# A helical minibinder against a phage tail terminator-like protein

The target is a phage tail terminator-like protein from Bradyrhizobium, or possibly one domain of it.

Target sequence: MPSKAVSDAFEARLQTWPNLTACPLVEINEVSPVQKPPYLEIEWPAAVEDRMSTGKPAVFRERGGARFIITVATNAAGWKAQVIAWADELRDLFRAQAFGGVETDEVSPAVIDERNREGTKFHVPFAVAYRYDVLK

The site is mostly strands and neighboring loops. Small or nonpolar target residues, including P45, A46, V48, G64 and G65, form a patch bordered by charged ones: E43, D50, R63, R67, D105, E106 and D113. The 76-residue binder meets this surface with its third and fourth helices and the loop between them.

Starting binder: DDELEYFLERIRRFKSPEELFRFMEDFFRRYGDDFGFDDSDFAFSIAFLRFMKEREDFDTLRWFAERVLRRLEARQ

Modelled complex:
């Protein structure tokens, strides 16, 4: 689990994406059977914290990753071009950025992989590595 | 370095997430100390790789494995 400060910062940054209305963020555990694509999800694969300094206050560094999943309907015209464009926009939004105290660097490619088809849905995941330093 | 390039080439050739994950586990166990991997680096890397393996997210898994190796090169 990331710290709340990190997850809040990612969500705040995401609110600046102009297509969030068309592809809304949903909670991983709250996607209902009636939720229709398109939508965006965030997962948090791993995070660790290290003490970087001595004394008080000390610098603590959180390192982790966020995994974004774009889900689109394959029966929508132009779905492939749309998901590619959205992935590019979102990856640019988070590549090498600083926001809310979070720093990001590399982002993974977003690949159209036929293994990501699920019925009439198609999933396009990508990942963002982050760092977050805090004084305590 | 020639050793890191050897491992990068191996990573690119795996055909399954399970094989790549096992390779990375073995890599950390055998060579982690040689490359200066501390317990925190190991814990984070293994947790991330396992998460991608469980999702069968092979593209992200490979990307992260390569990222680990390239960042070790930067430490040298």
């Amino acid at each position: 689990m990331p710290s709340k400060a990190v997850s809040d910062a990612f969500e705040a940054r995401l609110q600046t994406w102009p297509n969030l209305t068309a592809c809304p963020l949903v909670e991983i555990n709250e996607v209902s059977p009636v939720q229709k694509p398109p939508y965006l999800e965030i997962e948090w694969p791993a995070a660790v914290e290290d003490r970087m300094s001595t004394g008080k206050p000390a610098v603590f560094r959180e390192r982790g990753g966020a995994r974004f999943i774009i889900t689109v309907a394959t029966n929508a015209a132009g779905w492939k071009a749309q998901v590619i464009a959205w992935a590019d926009e979102l990856r640019d939004l988070f590549r090498a950025q600083a926001f809310g105290g979070v720093e990001t660097d590399e982002v993974s490619p977003a690949v159209i992989d036929e293994r990501n088809r699920e019925g009439t849905k198609f999933h396009v995941p990508f990942a963002v590595a982050y760092r977050y330093d805090v004084l305590k | 370095d020639d050793e890191l390039e050897y491992f990068l080439e191996r990573i690119r050739r795996f055909k399954s997430p399970e094989e790549l994950f096992r390779f990375m586990e073995d890599f950390f166990r055998r060579y982690g100390d040689d490359f200066g991997f501390d317990d925190s680096d190991f814990a984070f890397s293994i947790a991330f790789l396992r998460f991608m393996k469980e999702r069968e997210d092979f593209d992200t898994l490979r990307w992260f494995a390569e990222r680990v190796l390239r960042r070790l090169e930067a430490r040298q």

All structures and outcomes here come from computation, and none reflects a measured affinity. Each step makes several mutations in the binder and is compared with the best design so far, initially the starting sequence.

## The end of helix 3 and the connecting loop

Step 1 makes S40H, R55N and D57P, and the calculation strongly disfavors it. In the starting binder, S40 hydrogen-bonds to target D50 and R63, while R55 and D57 form salt bridges with target E43 and R67, respectively. The variant has no reliable placement on the target, so its contacts are unknown. Removing both charges, and restricting the loop with proline, may contribute.

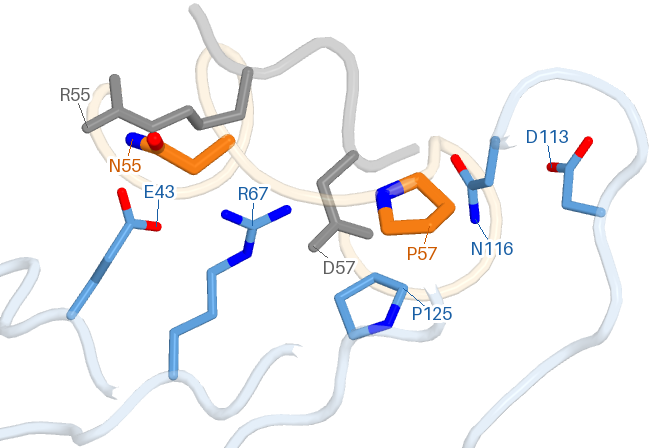
Binder D57P and R55N laid onto the earlier pose near target E43, R67 and P125, with old side chains gray, new ones orange and target residues blue. The close-ups each come from a single predicted structure, whose polar contacts are dashed; the description keeps to bonds found in a majority of the models.

Step 2 combines D41G, R55H and D59E, which together are expected to hurt badly. Binder D41 pairs with target R63, and glycine removes that charge while making a helix more flexible. Histidine is shorter than R55 and usually neutral, and E59 keeps a negative charge where D59 sits near target D113. These are plausible costs, but the model finds no dependable pose to test them.

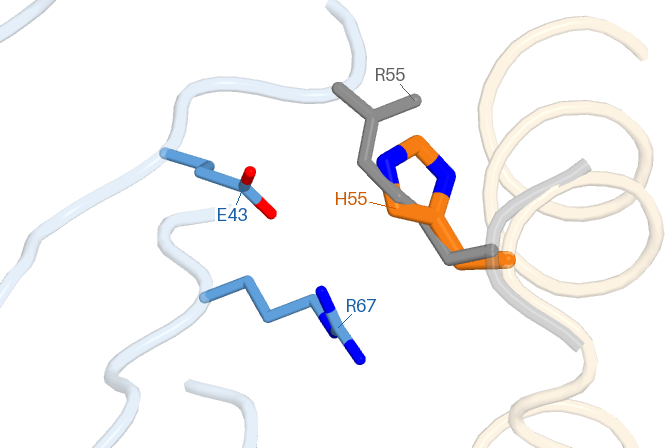
Binder R55H beside target E43 and R67.

In step 3, R55K, D57N and R71E are heavily disfavored by the calculation. Lysine preserves the charge at binder position 55, but asparagine cannot replace the salt bridge from D57 to target R67. Binder R71 pairs with target D105 and E106, so glutamate could turn attraction into repulsion. How this variant docks is uncertain.

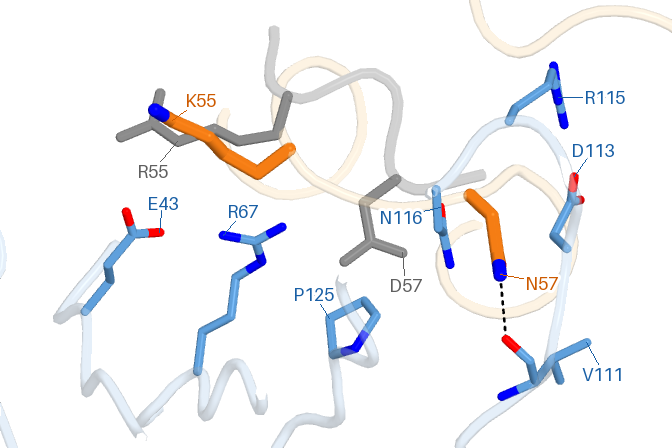
Binder D57N and R55K near target E43, R67 and P125.

Step 4, with D41S, F51Y and D57A, is expected to hurt a great deal. It removes the binder acids that pair with target R63 and R67, and adds a hydroxyl to the ring lying against target E43 and P45. No trustworthy complex emerges, and the effect of the tyrosine cannot be separated from that of the lost charges.

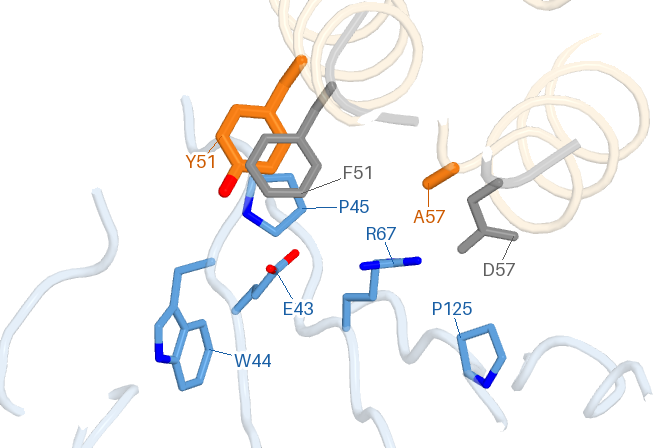
Binder F51Y and D57A with target E43, P45 and R67.

## The middle of helix 3

The calculation strongly disfavors step 5: F44L, A47K and R55Y. Binder F44 covers target A46, V48 and G64, and binder A47 only grazes target P45 and A46. Leucine offers less flat surface, lysine brings a charge toward a nonpolar patch, and tyrosine gives up the salt bridge to target E43. With the pose unresolved, any of these could be responsible.

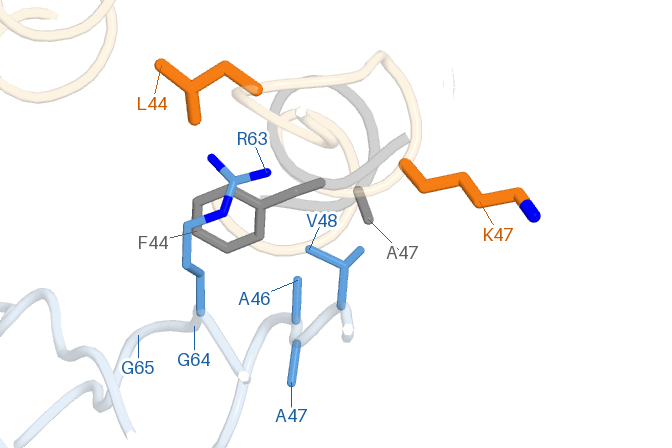
Binder F44L and A47K laid onto the earlier pose near target A46, V48 and G64.

Step 6 puts F44V, A47L and R55V at the same positions and is also expected to hurt severely. The model cannot settle on a binding mode. Valine reaches much less far than binder F44 or R55 and is a poor helix former, so nonpolar character alone may be an inadequate substitute for the original shapes.

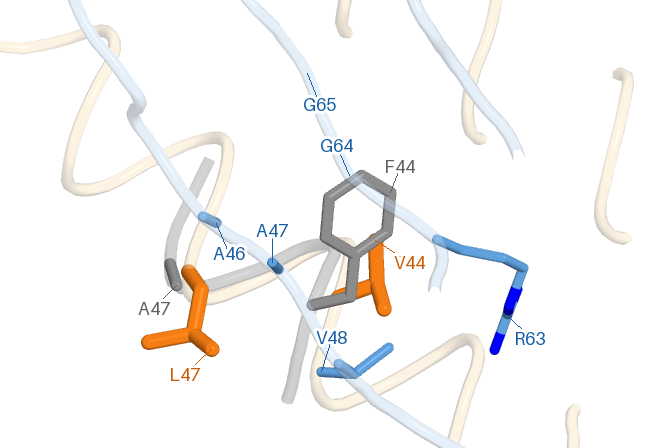
Binder F44V and A47L laid onto the earlier pose by target A46, V48 and G64.

## Charged and aromatic contacts across both helices

Step 7 introduces D41E, R55Y and F58Y, a set the calculation disfavors by a wide margin. Two mutations are conservative: binder position 41 stays acidic, and position 58, which rests against target R115, stays aromatic. Losing the bridge from binder R55 to target E43 is a reasonable suspect, although there is no credible pose to confirm it.

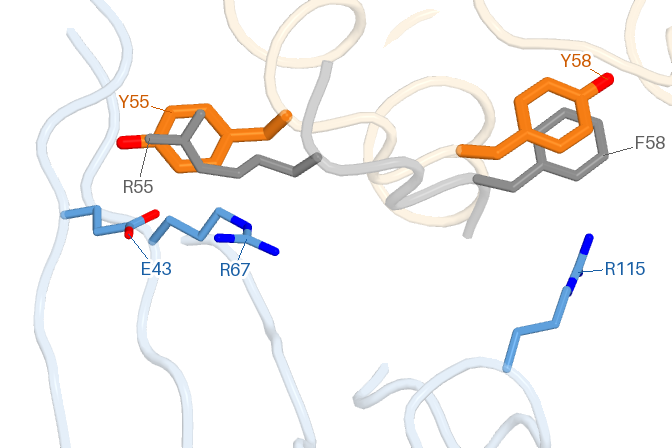
Binder R55Y and F58Y near target E43, R67 and R115.

F58Y, R67I and R71Y make up step 8 and are expected to hurt considerably. Binder R67 pairs with target E106, and binder R71 with target D105 and E106. Replacing both arginines may leave that acidic edge without a suitable partner. Again, the variant cannot be placed reliably.

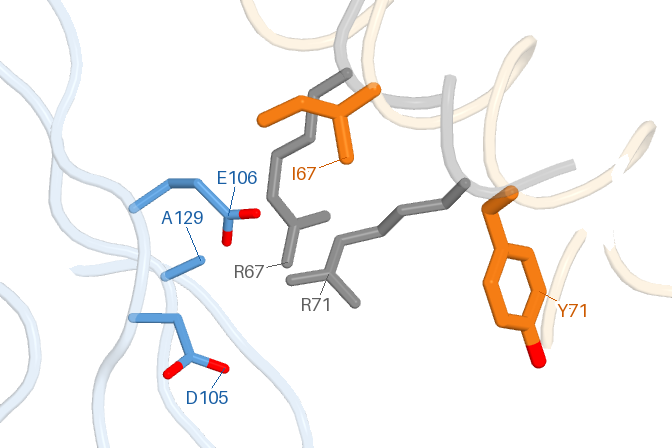
Binder R67I and R71Y facing target D105, E106 and A129.

For step 9, F48G, R55Y and D59R, the calculation is strongly unfavorable. Arginine at binder position 59 could in principle complement target D113. However, glycine removes the ring that covers target P45 and G65, and the bridge to target E43 is given up too. The docking is too uncertain to show whether the arginine finds a partner.

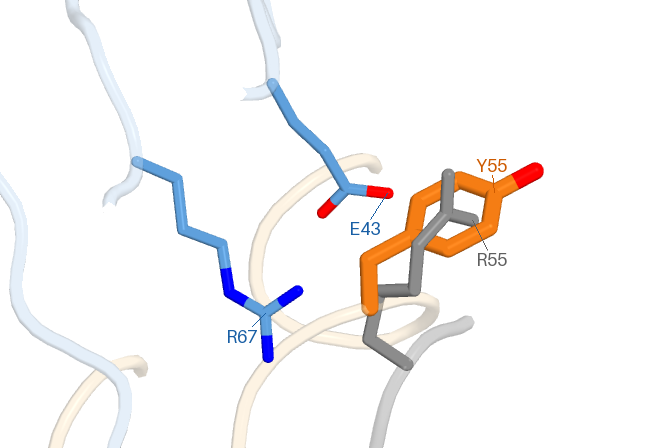
Binder R55Y laid onto the earlier pose beside target E43 and R67.

## The face over target P45 and A46

Step 10 makes F44Q, F48I and M52L and is expected to hurt greatly. The original binder side chains form a continuous nonpolar stripe, with M52 touching target P45 and R67. Glycines such as target G64 and G65 expose backbone on which a flat ring can lie. Losing both rings plausibly spoils this fit, though no clear pose is available.

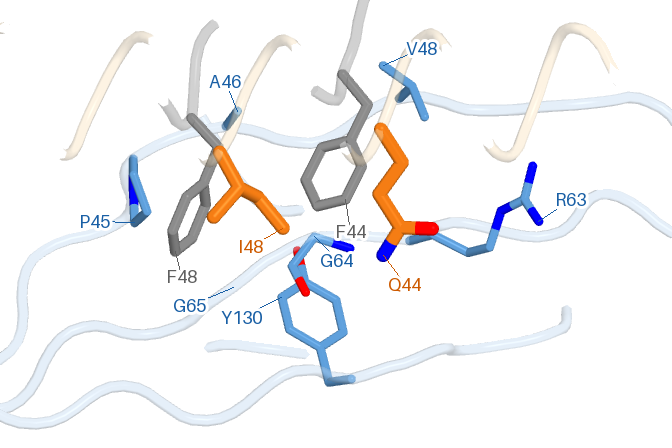
Binder F44Q and F48I over target P45, A46, V48, G64 and G65.

Step 11, comprising F44R, F48M and F51H, is sharply disfavored by the calculation. The binder loses the same two rings, gains a positive charge not far from target R63, and acquires a more polar ring by target E43. The model yields no convincing complex, so the individual mutations cannot be judged.

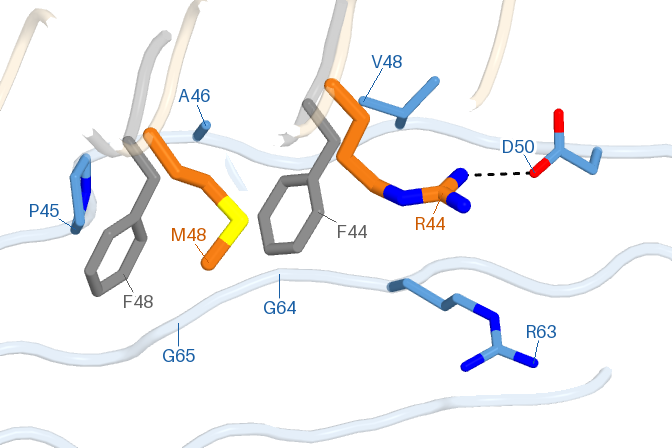
Binder F44R and F48M near target P45, V48, R63 and G65.

Step 12 makes A47Q, F51H and D59H, and the combination is expected to help. Binder Q47 reaches far enough to pack against target A46, which alanine only brushed. H51 still lies against target E43 and P45 and adds a hydrogen bond to E43. H59 keeps the contact with target V111, while packing against and hydrogen-bonding to target D113, where aspartate had placed a like charge.

Histidine plausibly suits both positions because it offers a ring for packing and a donor for a neighboring acid. No mutation can take sole credit, but F51H evidently need not be harmful, despite step 11. All three are carried forward in the best design so far.

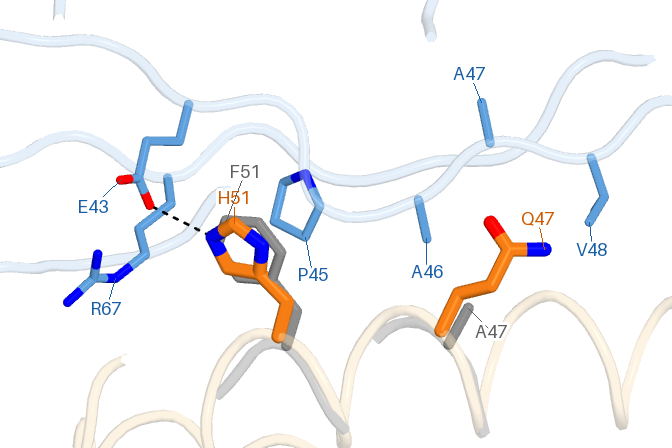
Binder F51H and A47Q beside target E43, P45 and A46.

In step 13, H51S, R55K and T60I are expected to hurt. Binder S51 touches target P45 but loses the packing and hydrogen bond with target E43, although K55 keeps its salt bridge there. Where binder T60 made only glancing contact, I60 packs against target R67, P125, F126 and A127. Binder S40, A43 and F44 also gain contacts, while binder D57 stops packing against target R67 and P125. The added packing apparently fails to offset the losses, and the step 12 design stays.

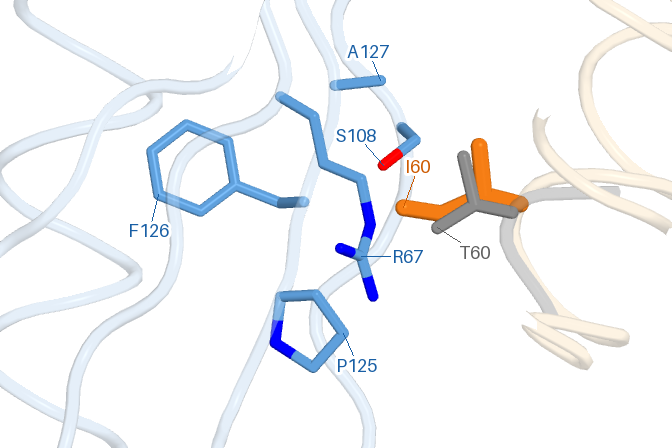
Binder T60I near target R67, P125, F126 and A127.

## The outer surface and the edges of the site

Step 14, with Y31E, D34R and E73R, is favored by the calculation. Binder positions 31 and 34 lie in helix 2 and position 73 in helix 4, and none touches the target consistently before or after. Elsewhere, binder Q47 gains a hydrogen bond to the backbone of target A47. The mutations make the binder less negative and might influence its fold, but their contacts do not explain the gain. They are kept, making this the best design so far.

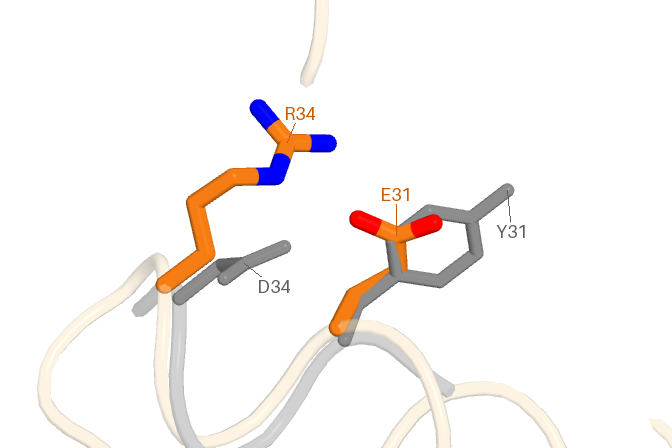
Binder Y31E and D34R, with no target residue close enough to be drawn.

Step 15 tries M52I, R67N and R70Y and is expected to hurt substantially. Binder I52 hardly reaches target P45 and R67, perhaps because branched isoleucine cannot extend like methionine. Binder N67 loses the salt bridge to target E106, and Y70 lacks even the slight contact R70 had there. Binder R71 also loses its salt bridges and Q47 its backbone hydrogen bond, so the damage extends beyond the mutated positions.

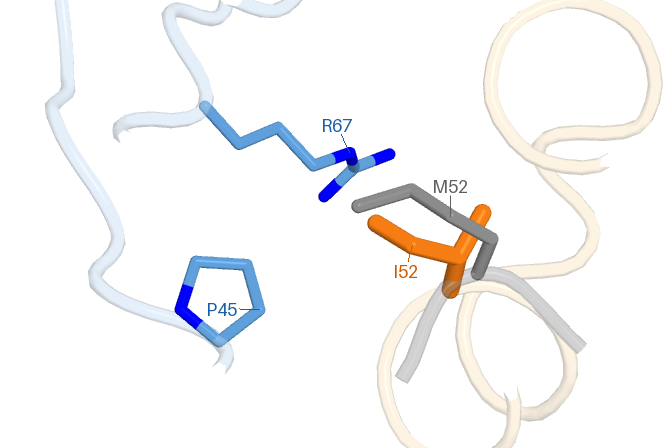
Binder M52I beside target P45 and R67.

The calculation is essentially indifferent to step 16: S40G, D41E and A43R. Binder G40 gives up the hydrogen bonds to target D50 and R63, but R43, replacing a marginal alanine contact, pairs with target D50 and packs against target V48. Binder E41 retains the bridge to target R63 and binder D38 joins it, while binder Q47 loses its backbone hydrogen bond. Gains and losses seem to balance, and the mutations are not kept.

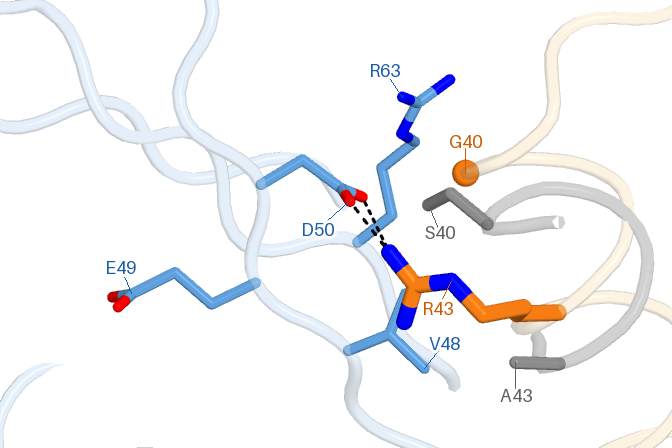
Binder S40G and A43R near target V48, D50 and R63.

Step 17 makes D38S, S45A and R71K, which are expected neither to help nor to hurt. Binder positions 38 and 45 have no lasting target contact in either design. Binder K71 only skims target D105, losing the salt bridges that arginine made with target D105 and E106. Those bridges therefore look dispensable here, at least when the positive charge remains. The step 14 design stays.

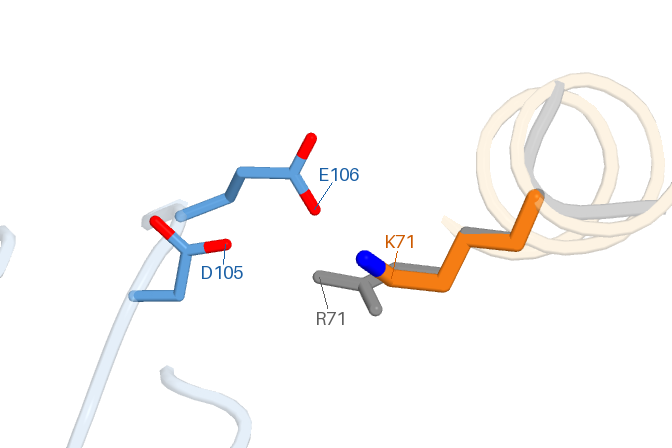
Binder R71K beside target D105 and E106.

## The surface around target A127

Step 18 applies H51S, R55K and T60I to the step 14 design, and the calculation strongly disfavors them. As in step 13, binder S51 loses contact with target E43 while K55 keeps its bridge. Binder I60 packs against target P125, F126 and A127 and binder S40 against target D50, but binder D57 no longer packs against target R67. The repeat supports avoiding this combination, without isolating its harmful member.

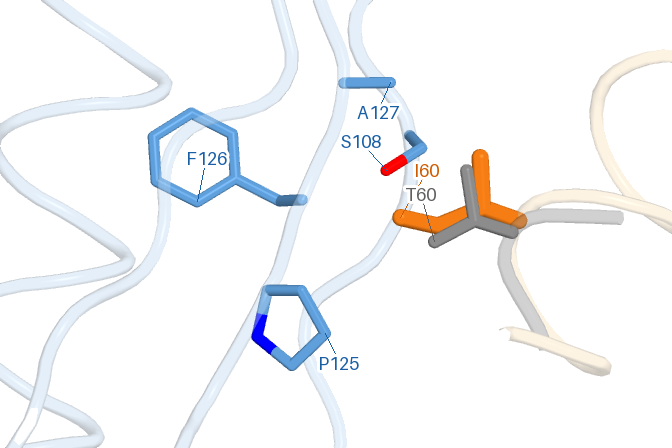
Binder T60I against target S108, P125, F126 and A127.

Step 19, with S40A, F48Q and W63F, is expected to hurt markedly. Binder A40 loses the hydrogen bonds to target D50 and R63. Binder Q48 keeps contact with target A46 but leaves P45 and G65, and the smaller ring of binder F63 no longer reaches target P109. Binder F44 and F64 gain packing, while binder Q47, H59 and R71 lose interactions. Since step 16 tolerates losing the serine, albeit with new salt bridges, reduced aromatic coverage may be the greater cost.

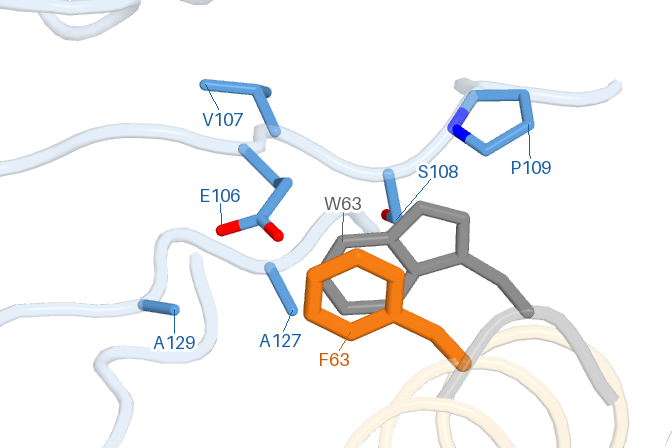
Binder W63F against target E106, V107, S108, P109 and A127.

## The complex and what the target wants

The best design overall is that of step 14, carrying Y31E, D34R, A47Q, F51H, D59H and E73R. The calculation favors it greatly over the starting binder and predicts its interface with confidence.

Final binder: DDELEYFLERIRRFKSPEELFRFMEDFFRREGDRFGFDDSDFAFSIQFLRHMKEREDFHTLRWFAERVLRRLRARQ

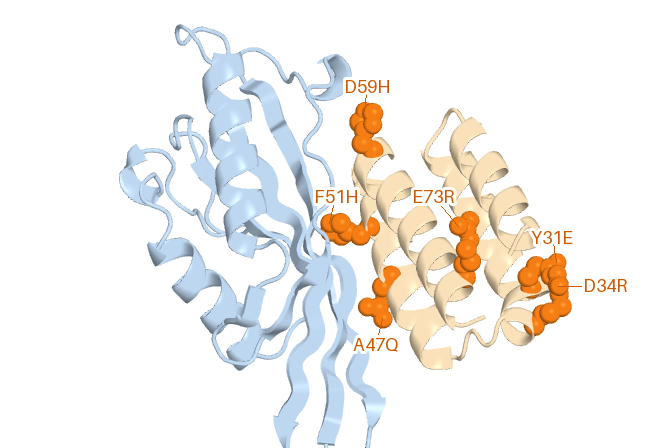
The whole final complex, with the target pale blue, the binder pale orange and side chains that differ from the start as orange spheres.

The predictions favor broad aromatic side chains over the target's small residues: binder F44 and F48 on the patch around target P45, A46, V48, G64 and G65, and binder W63 across target E106 to P109 and A127. Flexible binder M52 extends this packing to target P45 and R67. Beside it, the favored design uses side chains that both pack and hydrogen-bond: binder H51 at target E43, H59 at target D113, and Q47 at target A46 and A47.

Around the rim, the predictions favor complementary charges, with binder D41 and D57 facing target R63 and R67, and binder R55 and R67 facing target E43 and E106. Binder positions 40 and 71 show some latitude, as does the choice of acid at 41.

The combinations to avoid, according to the calculation, are those that replace the central rings at binder positions 44 and 48, strip the rim of its charge partners, or trade the histidine contact with target E43 for packing elsewhere. Because every mutation is tested alongside others, these preferences are firmer for groups of residues than for any single position.